# Changing a minibinder against a YbjN domain-containing protein

The target was a YbjN domain-containing protein from a Planctomycetota bacterium.

Target sequence: MSDHSEDSVSIIDLVESVLAEDEWHYERNEETNVILSGVKCKNTTLRLAFDAKEESEILLMYGLLDGHAPADKMAEAAEFITRANFALLVGNFEMDYADGEIRFKVSVDFEGGTLTPIMIRNMISYCAITVNRYYGSLMGVLFGNLDPAEAAMAAEEADHDDDDHEHSEDCDHDAFDIEIDDSDEKPEDRA

Starting design: QEEIIKELLKELAEQLDDEEYKYMYKIYDAMKNAGLSDEHLINFLEYMLKNIGSDFFDKILKF

Structure prediction before any mutation:
């Protein structure tokens, strides 16, 4: 039946409709089919990049952090994110060793199933909450000479001391304004 | 340690433009909120002072 060609229904259109319904500020690049958005959290401002692999039925979302690991701190950053990732249920931090860029990645393979608006909202929430939890400790590793093992423990201890209510309430997409002057600077398509 | 931090913040406020200072202070606040000791806060502020004029702020402000 040709209505199964609707399996190629644009994943990126669904992402856009969720962002629009929830009144996010976003920009869609029609050439690359990537959506950029952002959220302002207590500890950081996080840019979001949505990249849909339409034929594979995979949605990738990146939370882009506003810091790069200095060249002489990449090993410590790698240890920190490895320790942090071990504790995570959804998503992971990753670092590009070429320039020290750090990002959070959430991906979902929904082949044979249905991508839903709630799944997209959950991807955003997991990313924002996790980056907000670890950001200060990561900056301590990169710029404060903090030991990576201590930094990971500190981030996880703060989670136990703070209930989830405070972290959830401190992320606000309404406070974020996307500036369009760099619309050609897309998330890198590095693997 | 608190007095050292105040002195470092004052010097940074004198040497960074408003946008650079706001960004640096955001990171400083995030480190405080994570419960990092004054030792690590001082290390960060000293790092920022040593890197005034480097491309560190250029990369971050383009974020």
């Amino acid at each position: 039946m040709s209505d199964h060609s609707e399996d190629s229904v644009s994943i990126i259109d669904l992402v856009e409709s969720v962002l629009a319904e929830d009144e996010w500020h976003y920009e869609r690049n029609e050439e690359t089919n990537v959506i950029l958005s952002g959220v302002k959290c207590k500890n950081t401002t996080l840019r979001l990049a949505f990249d849909a692999k339409e034929e594979s039925e995979i949605l990738l979302m990146y939370g882009l952090l506003d810091g790069h690991a200095p060249a002489d701190k990449m090993a410590e950053a790698a240890e920190f994110i490895t320790r942090a990732n071990f504790a995570l249920l959804v998503g992971n931090f990753e670092m590009d060793y070429a320039d020290g860029e750090i990002r959070f990645k959430v991906s979902v393979d929904f082949e044979g199933g249905t991508l839903t608006p709630i799944m997209i909202r959950n991807m955003i929430s997991y990313c924002a909450i996790t980056v907000n939890r670890y950001y200060g400790s990561l900056m301590g590793v990169l710029f404060g000479n903090l030991d990576p093992a201590e930094a990971a423990m500190a981030a996880e201890e703060a989670d136990h001391d703070d209930d989830d209510h405070e972290h959830s309430e401190d992320c606000d997409h309404d406070a974020f304004d996307i500036e369009i002057d760099d619309s050609d600077e897309k998330p890198e398509d590095r693997a | 340690q608190e007095e050292i931090i105040k002195e470092l913040l004052k010097e940074l406020a004198e040497q960074l433009d408003d946008e650079e200072y706001k960004y640096m202070y955001k990171i400083y606040d995030a480190m405080k909120n994570a419960g990092l000791s004054d030792e690590h806060l001082i290390n960060f502020l000293e790092y920022m002072l040593k890197n005034i004029g480097s491309d560190f702020f250029d990369k971050i402000l383009k974020f």

All structures and binding effects described here were computed, not measured.

## Step 1: N33E+N43S+F63K

The binder's Asn33 hydrogen-bonded to the target's Asn43. The binder's own Asn43 bonded to the backbone of target Gly144 and rested against Asn145, while its Phe63 met the target's Arg47 and Leu64.

Set against the starting design, the variant was predicted to bind far more weakly and was dropped. The binder shifted, and Glu33 formed a salt bridge with target Lys42. However, Ser43 lost the backbone bond, perhaps being too short to reach, and Lys63 found no lasting partner.

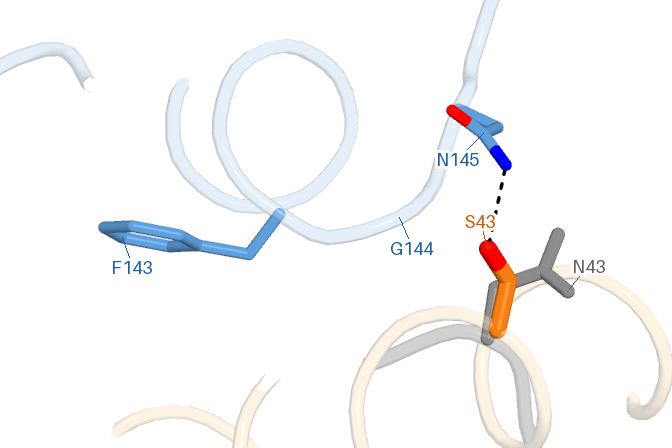
N43S beside target Phe143, Gly144 and Asn145, with the old side chain in gray, the new one in orange and target residues in blue. These views use one predicted model apiece and draw its polar contacts as dashes; some don't hold up in repeat predictions, and the text doesn't count them.

## Step 2: F44A+L49G+K62G

The binder's Phe44 lay against target Phe143, and their backbones shared a hydrogen bond. Leu49 had no regular target contact, and Lys62 only grazed the target's Arg47.

Predicted binding strength held about level, so the starting design remained the working design. Ala44 kept both interactions, and neither glycine engaged the target. The binder resettled, bringing its Ile27 against Phe143 and its Met31 against target Gly140, which may have compensated for the missing ring.

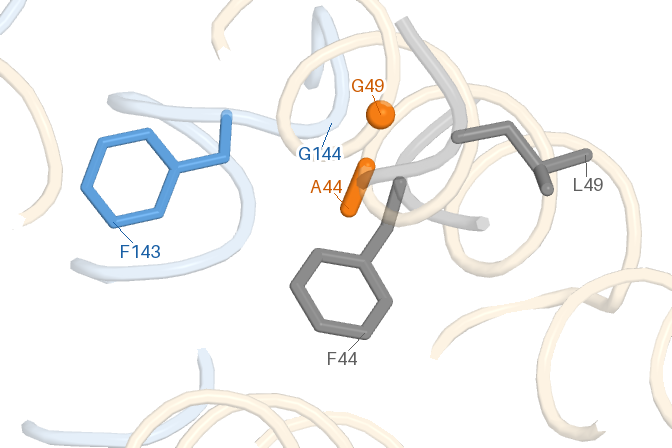
F44A and L49G, with target Phe143 and Gly144.

## Step 3: M31Y+N43T+F63N

The binder's Met31 sat against target Met139, its Asn43 bonded to target Gly144, and its Phe63 touched the target's Arg47 and Leu64.

These changes were predicted to make a far poorer binder and were discarded. No reliable complex emerged. A rigid tyrosine may not fit where flexible methionine did, though the other changes could also be responsible.

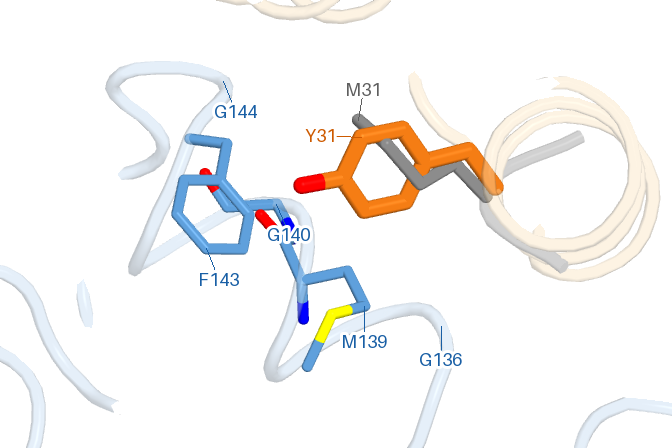
M31Y laid onto the earlier pose, near target Gly136, Met139 and Gly140.

## Step 4: A30L+L36Q+H40E

The binder's Ala30 nestled against the target's Asn43 and Tyr135. Its Leu36 and His40 both touched target Leu146, and His40 also bonded to the backbone of Gly144.

The predicted change in binding was a large decrease, and the working design stood. The variant could not be placed with confidence. Leucine may have crowded the space at position 30, while the polar replacements probably made poor neighbors for Leu146.

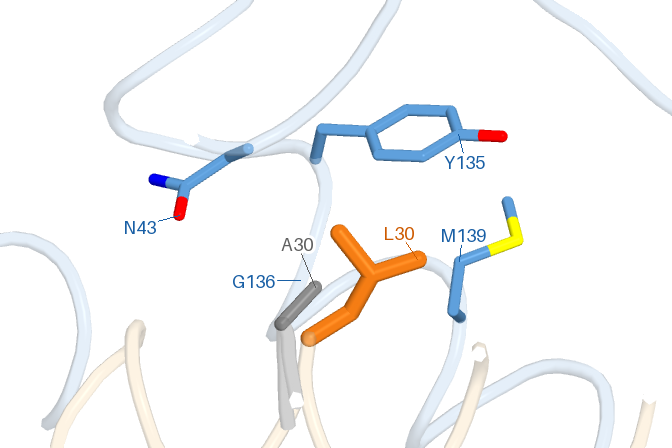
A30L near target Asn43, Tyr135, Gly136 and Met139.

## Step 5: I27T+A30V+F63N

In the binder's second helix, Ile27 touched target Met139 and Ala30 touched the target's Asn43 and Tyr135. Phe63, at the binder's tail, reached target Arg47 and Leu64.

Compared with the working design, modelled binding was weaker, and the variant was set aside. Thr27 still met Met139, but Val30 lost Tyr135 and Asn63 merely brushed target His68. Poorer hydrophobic packing was a plausible cause.

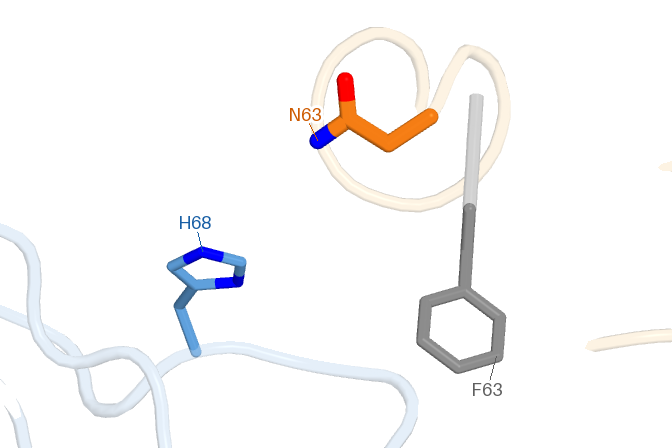
F63N near target His68, with the old binder laid onto the new pose.

## Step 6: M31F+L36M+F63V

The binder's Met31 and Leu36 covered target Met139 and Leu146, respectively, and its Phe63 lay against target Arg47 and Leu64.

Predicted binding fell sharply, and nothing was kept. Although all the replacements were hydrophobic, no dependable pose was found. As in step 3, a ring at position 31 was a suspect, hinting that shape mattered as well as hydrophobicity.

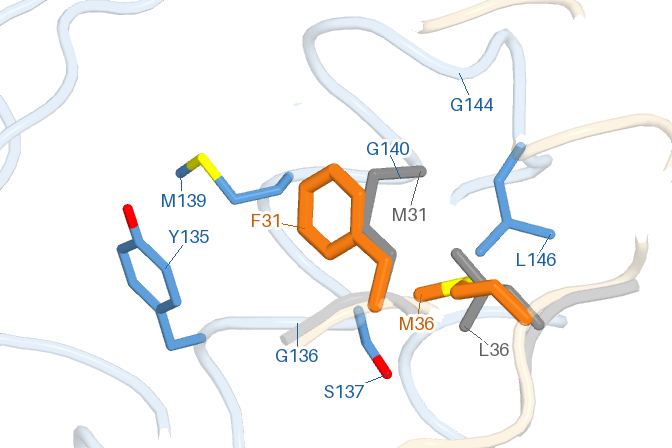
M31F and L36M laid onto the earlier pose, near target Gly136, Met139, Gly140 and Leu146.

## Step 7: K26N+A30T+M31F

The binder's Lys26 skimmed the target's Asn43, Thr44 and Thr45. Farther along the binder helix, Ala30 met target Asn43 and Tyr135, and Met31 met target Met139.

This combination was expected to leave a much weaker binder, so the working design stayed. Its position on the target was uncertain. Enlarging residues 30 and 31 together may have kept the two proteins' helices from approaching closely.

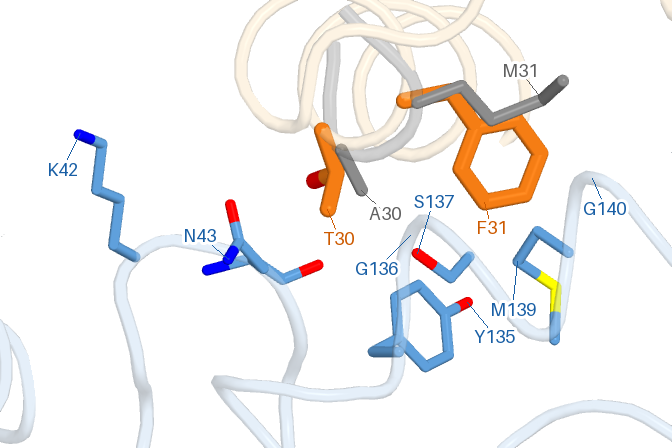
A30T and M31F laid onto the earlier pose, near target Asn43, Tyr135, Gly136 and Met139.

## Step 8: I27Y+H40M+I60N

The binder's Ile27 leaned on target Met139, its His40 engaged target Gly144 and Leu146, and its Ile60 lightly touched target Asp66.

The computed effect was a steep drop in binding, and the changes were abandoned. Without a trustworthy complex, contacts could not explain the result. Tyrosine's bulk at position 27 was one possibility, and a polar residue replacing Ile60 was another.

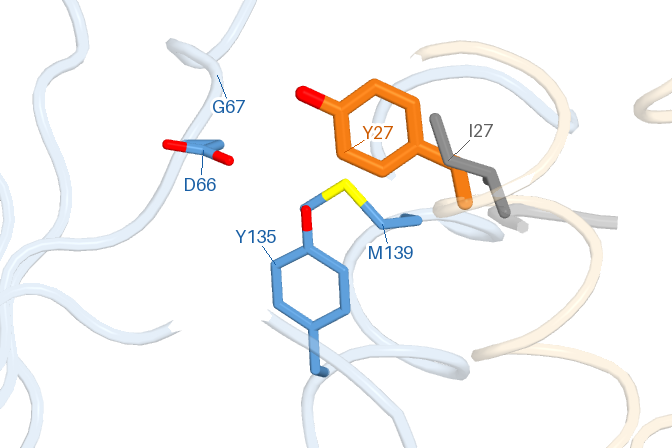
I27Y near target Asp66, Gly67, Tyr135 and Met139.

## Step 9: I27V+A34S+Y47E

The binder's Ile27, Ala34 and Tyr47 rested on target Met139, Gly136 and Phe143, respectively.

Next to the working design, predicted binding was far inferior, and the variant went no further. Val27 kept Met139 and added target Tyr135, and Ser34 stayed on Gly136. Glu47, however, hardly reached Phe143. Trading an aromatic partner for a negative charge beside that ring probably contributed to the loss.

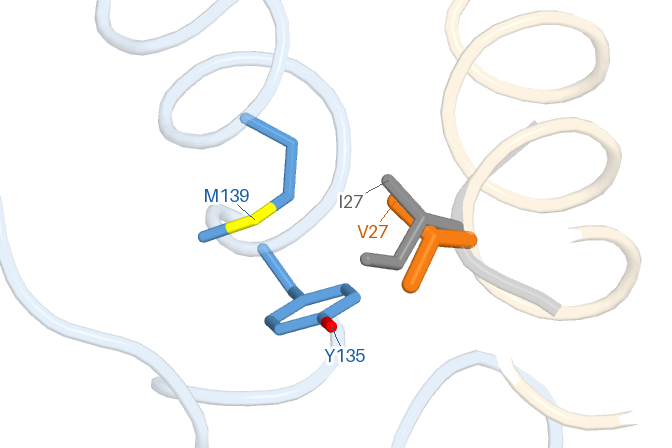
I27V beside target Tyr135 and Met139.

## Step 10: K26F+I27E+K62R

The binder's Lys26 and Lys62 made only glancing contacts, with target residues 43 to 45 and target Arg47, respectively. Its Ile27 sat against target Met139.

Modelled binding strength shrank greatly, leaving the working design in place. No convincing bound arrangement appeared. Glu27 would have put a charge against the nonpolar Met139, a likely penalty that could not be separated from the other changes.

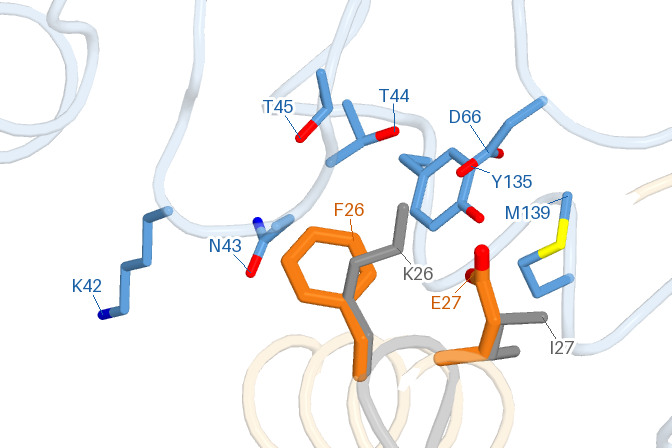
K26F and I27E laid onto the earlier pose, near target Asn43, Thr44, Asp66 and Met139.

## Step 11: I27L+A30D+F44M

The binder's Ile27 contacted target Met139, its Ala30 contacted target Asn43 and Tyr135, and its Phe44 contacted target Phe143.

The result was predicted to be a far poorer binder and was not carried forward. Yet all the new residues kept those partners, and Leu27 also reached Phe143. The contacts did not account for the drop, although partly burying a charged aspartate at position 30 may have been costly.

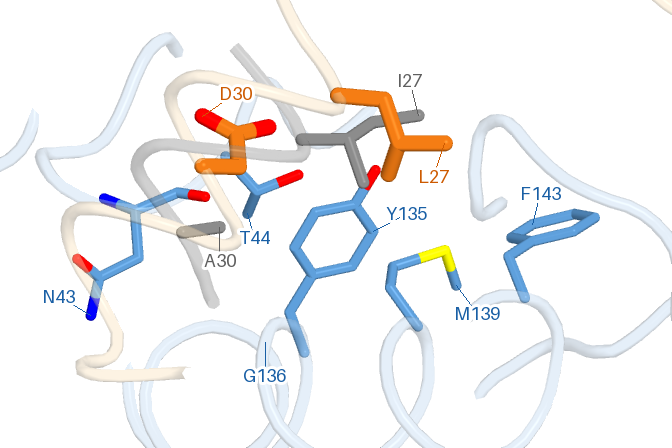
A30D and I27L near target Asn43, Tyr135, Met139 and Phe143.

## Step 12: N43A+Y47R+I60M

The binder's Asn43 bonded to the backbone of target Gly144, its Tyr47 lay on target Phe143, and its Ile60 grazed target Asp66.

The prediction was a decrease in binding, so the working design held. In a shifted pose, Arg47 touched target Pro70 and Phe143 and formed a salt bridge with Asp72, while Met60 reached Phe143. These gains apparently did not offset losing the tyrosine ring and the Gly144 bond, which an alanine side chain cannot make.

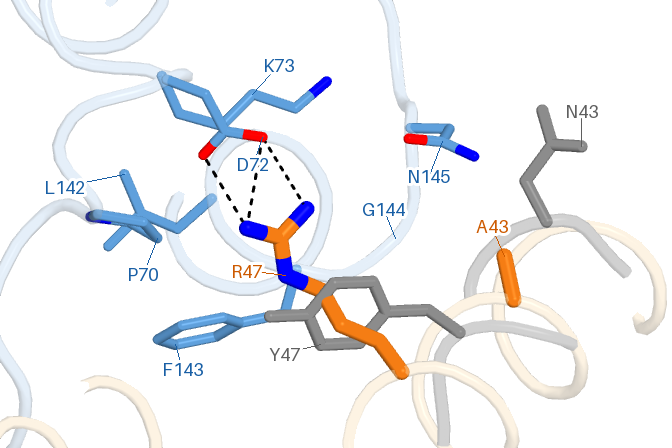
Y47R and N43A near target Pro70, Asp72, Phe143, Gly144 and Asn145.

## Step 13: H40Y+F44A+L49G

The binder's His40 bonded to target Gly144 and touched Leu146. Its Phe44 met target Phe143 through both packing and a backbone bond, while Leu49 had no steady target partner.

Set against the working design, this variant was predicted to bind better and took its place. Tyr40 gave up the hydrogen bond but lay across target Asn145 and Leu146. Ala44 kept its hold on Phe143, and Gly49 stayed clear of the target. As the binder shifted, its Ile27 and Met48 joined Phe143 and its Met31 reached target Gly140, while its Asn33 lost the bond to target Asn43.

F44A+L49G had made little difference alongside K62G in step 2. That pointed toward the broader ring of Tyr40, though H40Y was never tested alone.

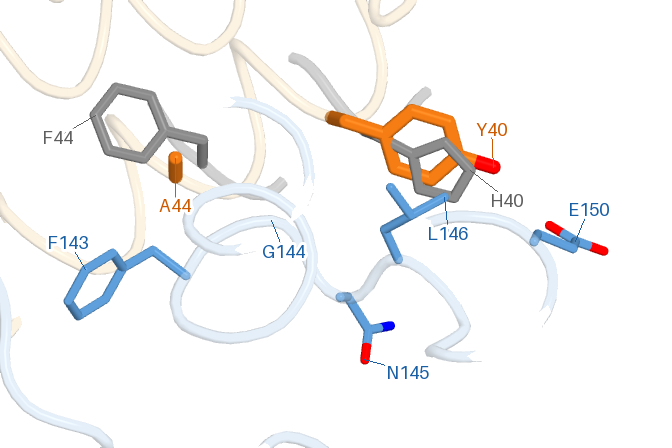
H40Y and F44A near target Phe143, Gly144, Asn145 and Leu146.

## Step 14: Y25M+A44K+K59V

In the new working design, Ala44 sat against target Phe143, with their backbones bonded. The binder's Tyr25 and Lys59 only brushed target Arg190 and His68, respectively.

Predicted binding weakened drastically, and the changes were dropped. No reliable pose remained. Phenylalanine, alanine and methionine had all made the same contacts at position 44, so lysine's charge seemed a likelier problem than its size.

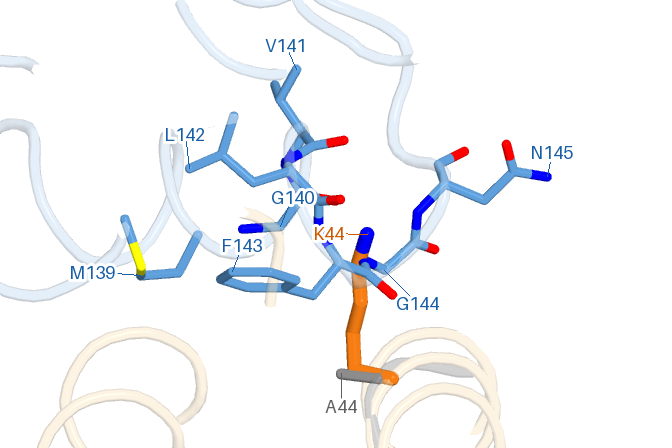
A44K laid onto the earlier pose, near target Met139, Gly140, Phe143 and Gly144.

## Step 15: K59H+K62G+F63I

The binder's Lys59 grazed target His68, its Lys62 had no persistent contact, and its Phe63 now rested on target Arg47 and Asp66.

These changes were predicted to make a better binder and were adopted. His59 bonded to the backbone of target Ala69 and lay against Pro70 and Asp99. Gly62 just touched His68, and Ile63 had no stable partner. With the accompanying shift, the binder's Tyr47 bonded to target Asp72 and its Phe56 reached Pro70. The gain probably came from this closer fit around the target's loop, though no single change was isolated.

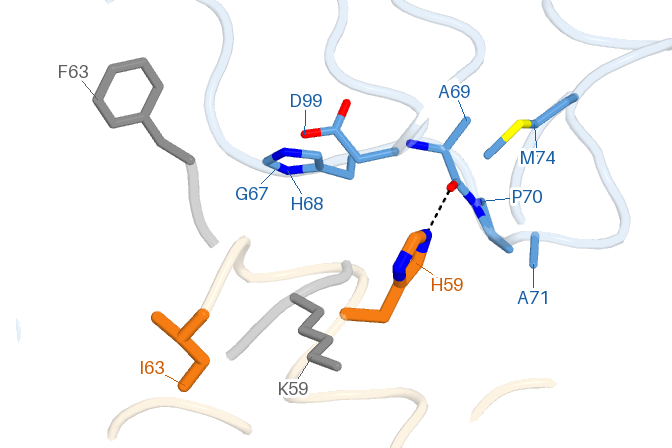
K59H and F63I near target His68, Ala69, Pro70 and Asp99.

## The final design

The best design carried H40Y+F44A+L49G+K59H+K62G+F63I. It had a confidently modelled interface and was predicted to bind far better than the start.

Final sequence: QEEIIKELLKELAEQLDDEEYKYMYKIYDAMKNAGLSDEYLINALEYMGKNIGSDFFDHILGI

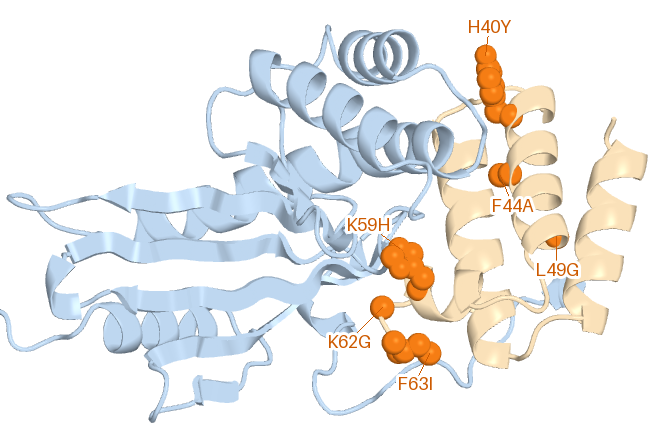
The final complex, with the target in pale blue, the binder in pale orange and the changed side chains as orange spheres.

## What this target wants

The predictions favored a hydrophobic face over target Met139 and Phe143. The binder's Ile27 and Met31 covered Met139, while Ile27, Ala44, Tyr47, Met48, Phe56 and Ile60 surrounded Phe143. Small alanines at binder positions 30 and 34 suited the close approach to target Tyr135 and Gly136, and Leu36 and the aromatic Tyr40 covered target Leu146.

Around that core, the predictions favored well-placed polar groups. The binder's Asn43 and His59 bonded to the backbones of target Gly144 and Ala69, and its Tyr47 bonded to Asp72. Its Tyr23 and Lys26 engaged target Asp66. The binder's last two residues contributed little direct contact.

Since changes always came in groups, the cautions are inferences. The predictions argued against enlarging binder Ala30, putting a ring at 31, replacing Ile27 or Asn43, and placing charges at 27, 40, 44 or 47. Variants with new salt bridges still lost predicted binding when they also gave up packing and the Gly144 bond from binder Asn43.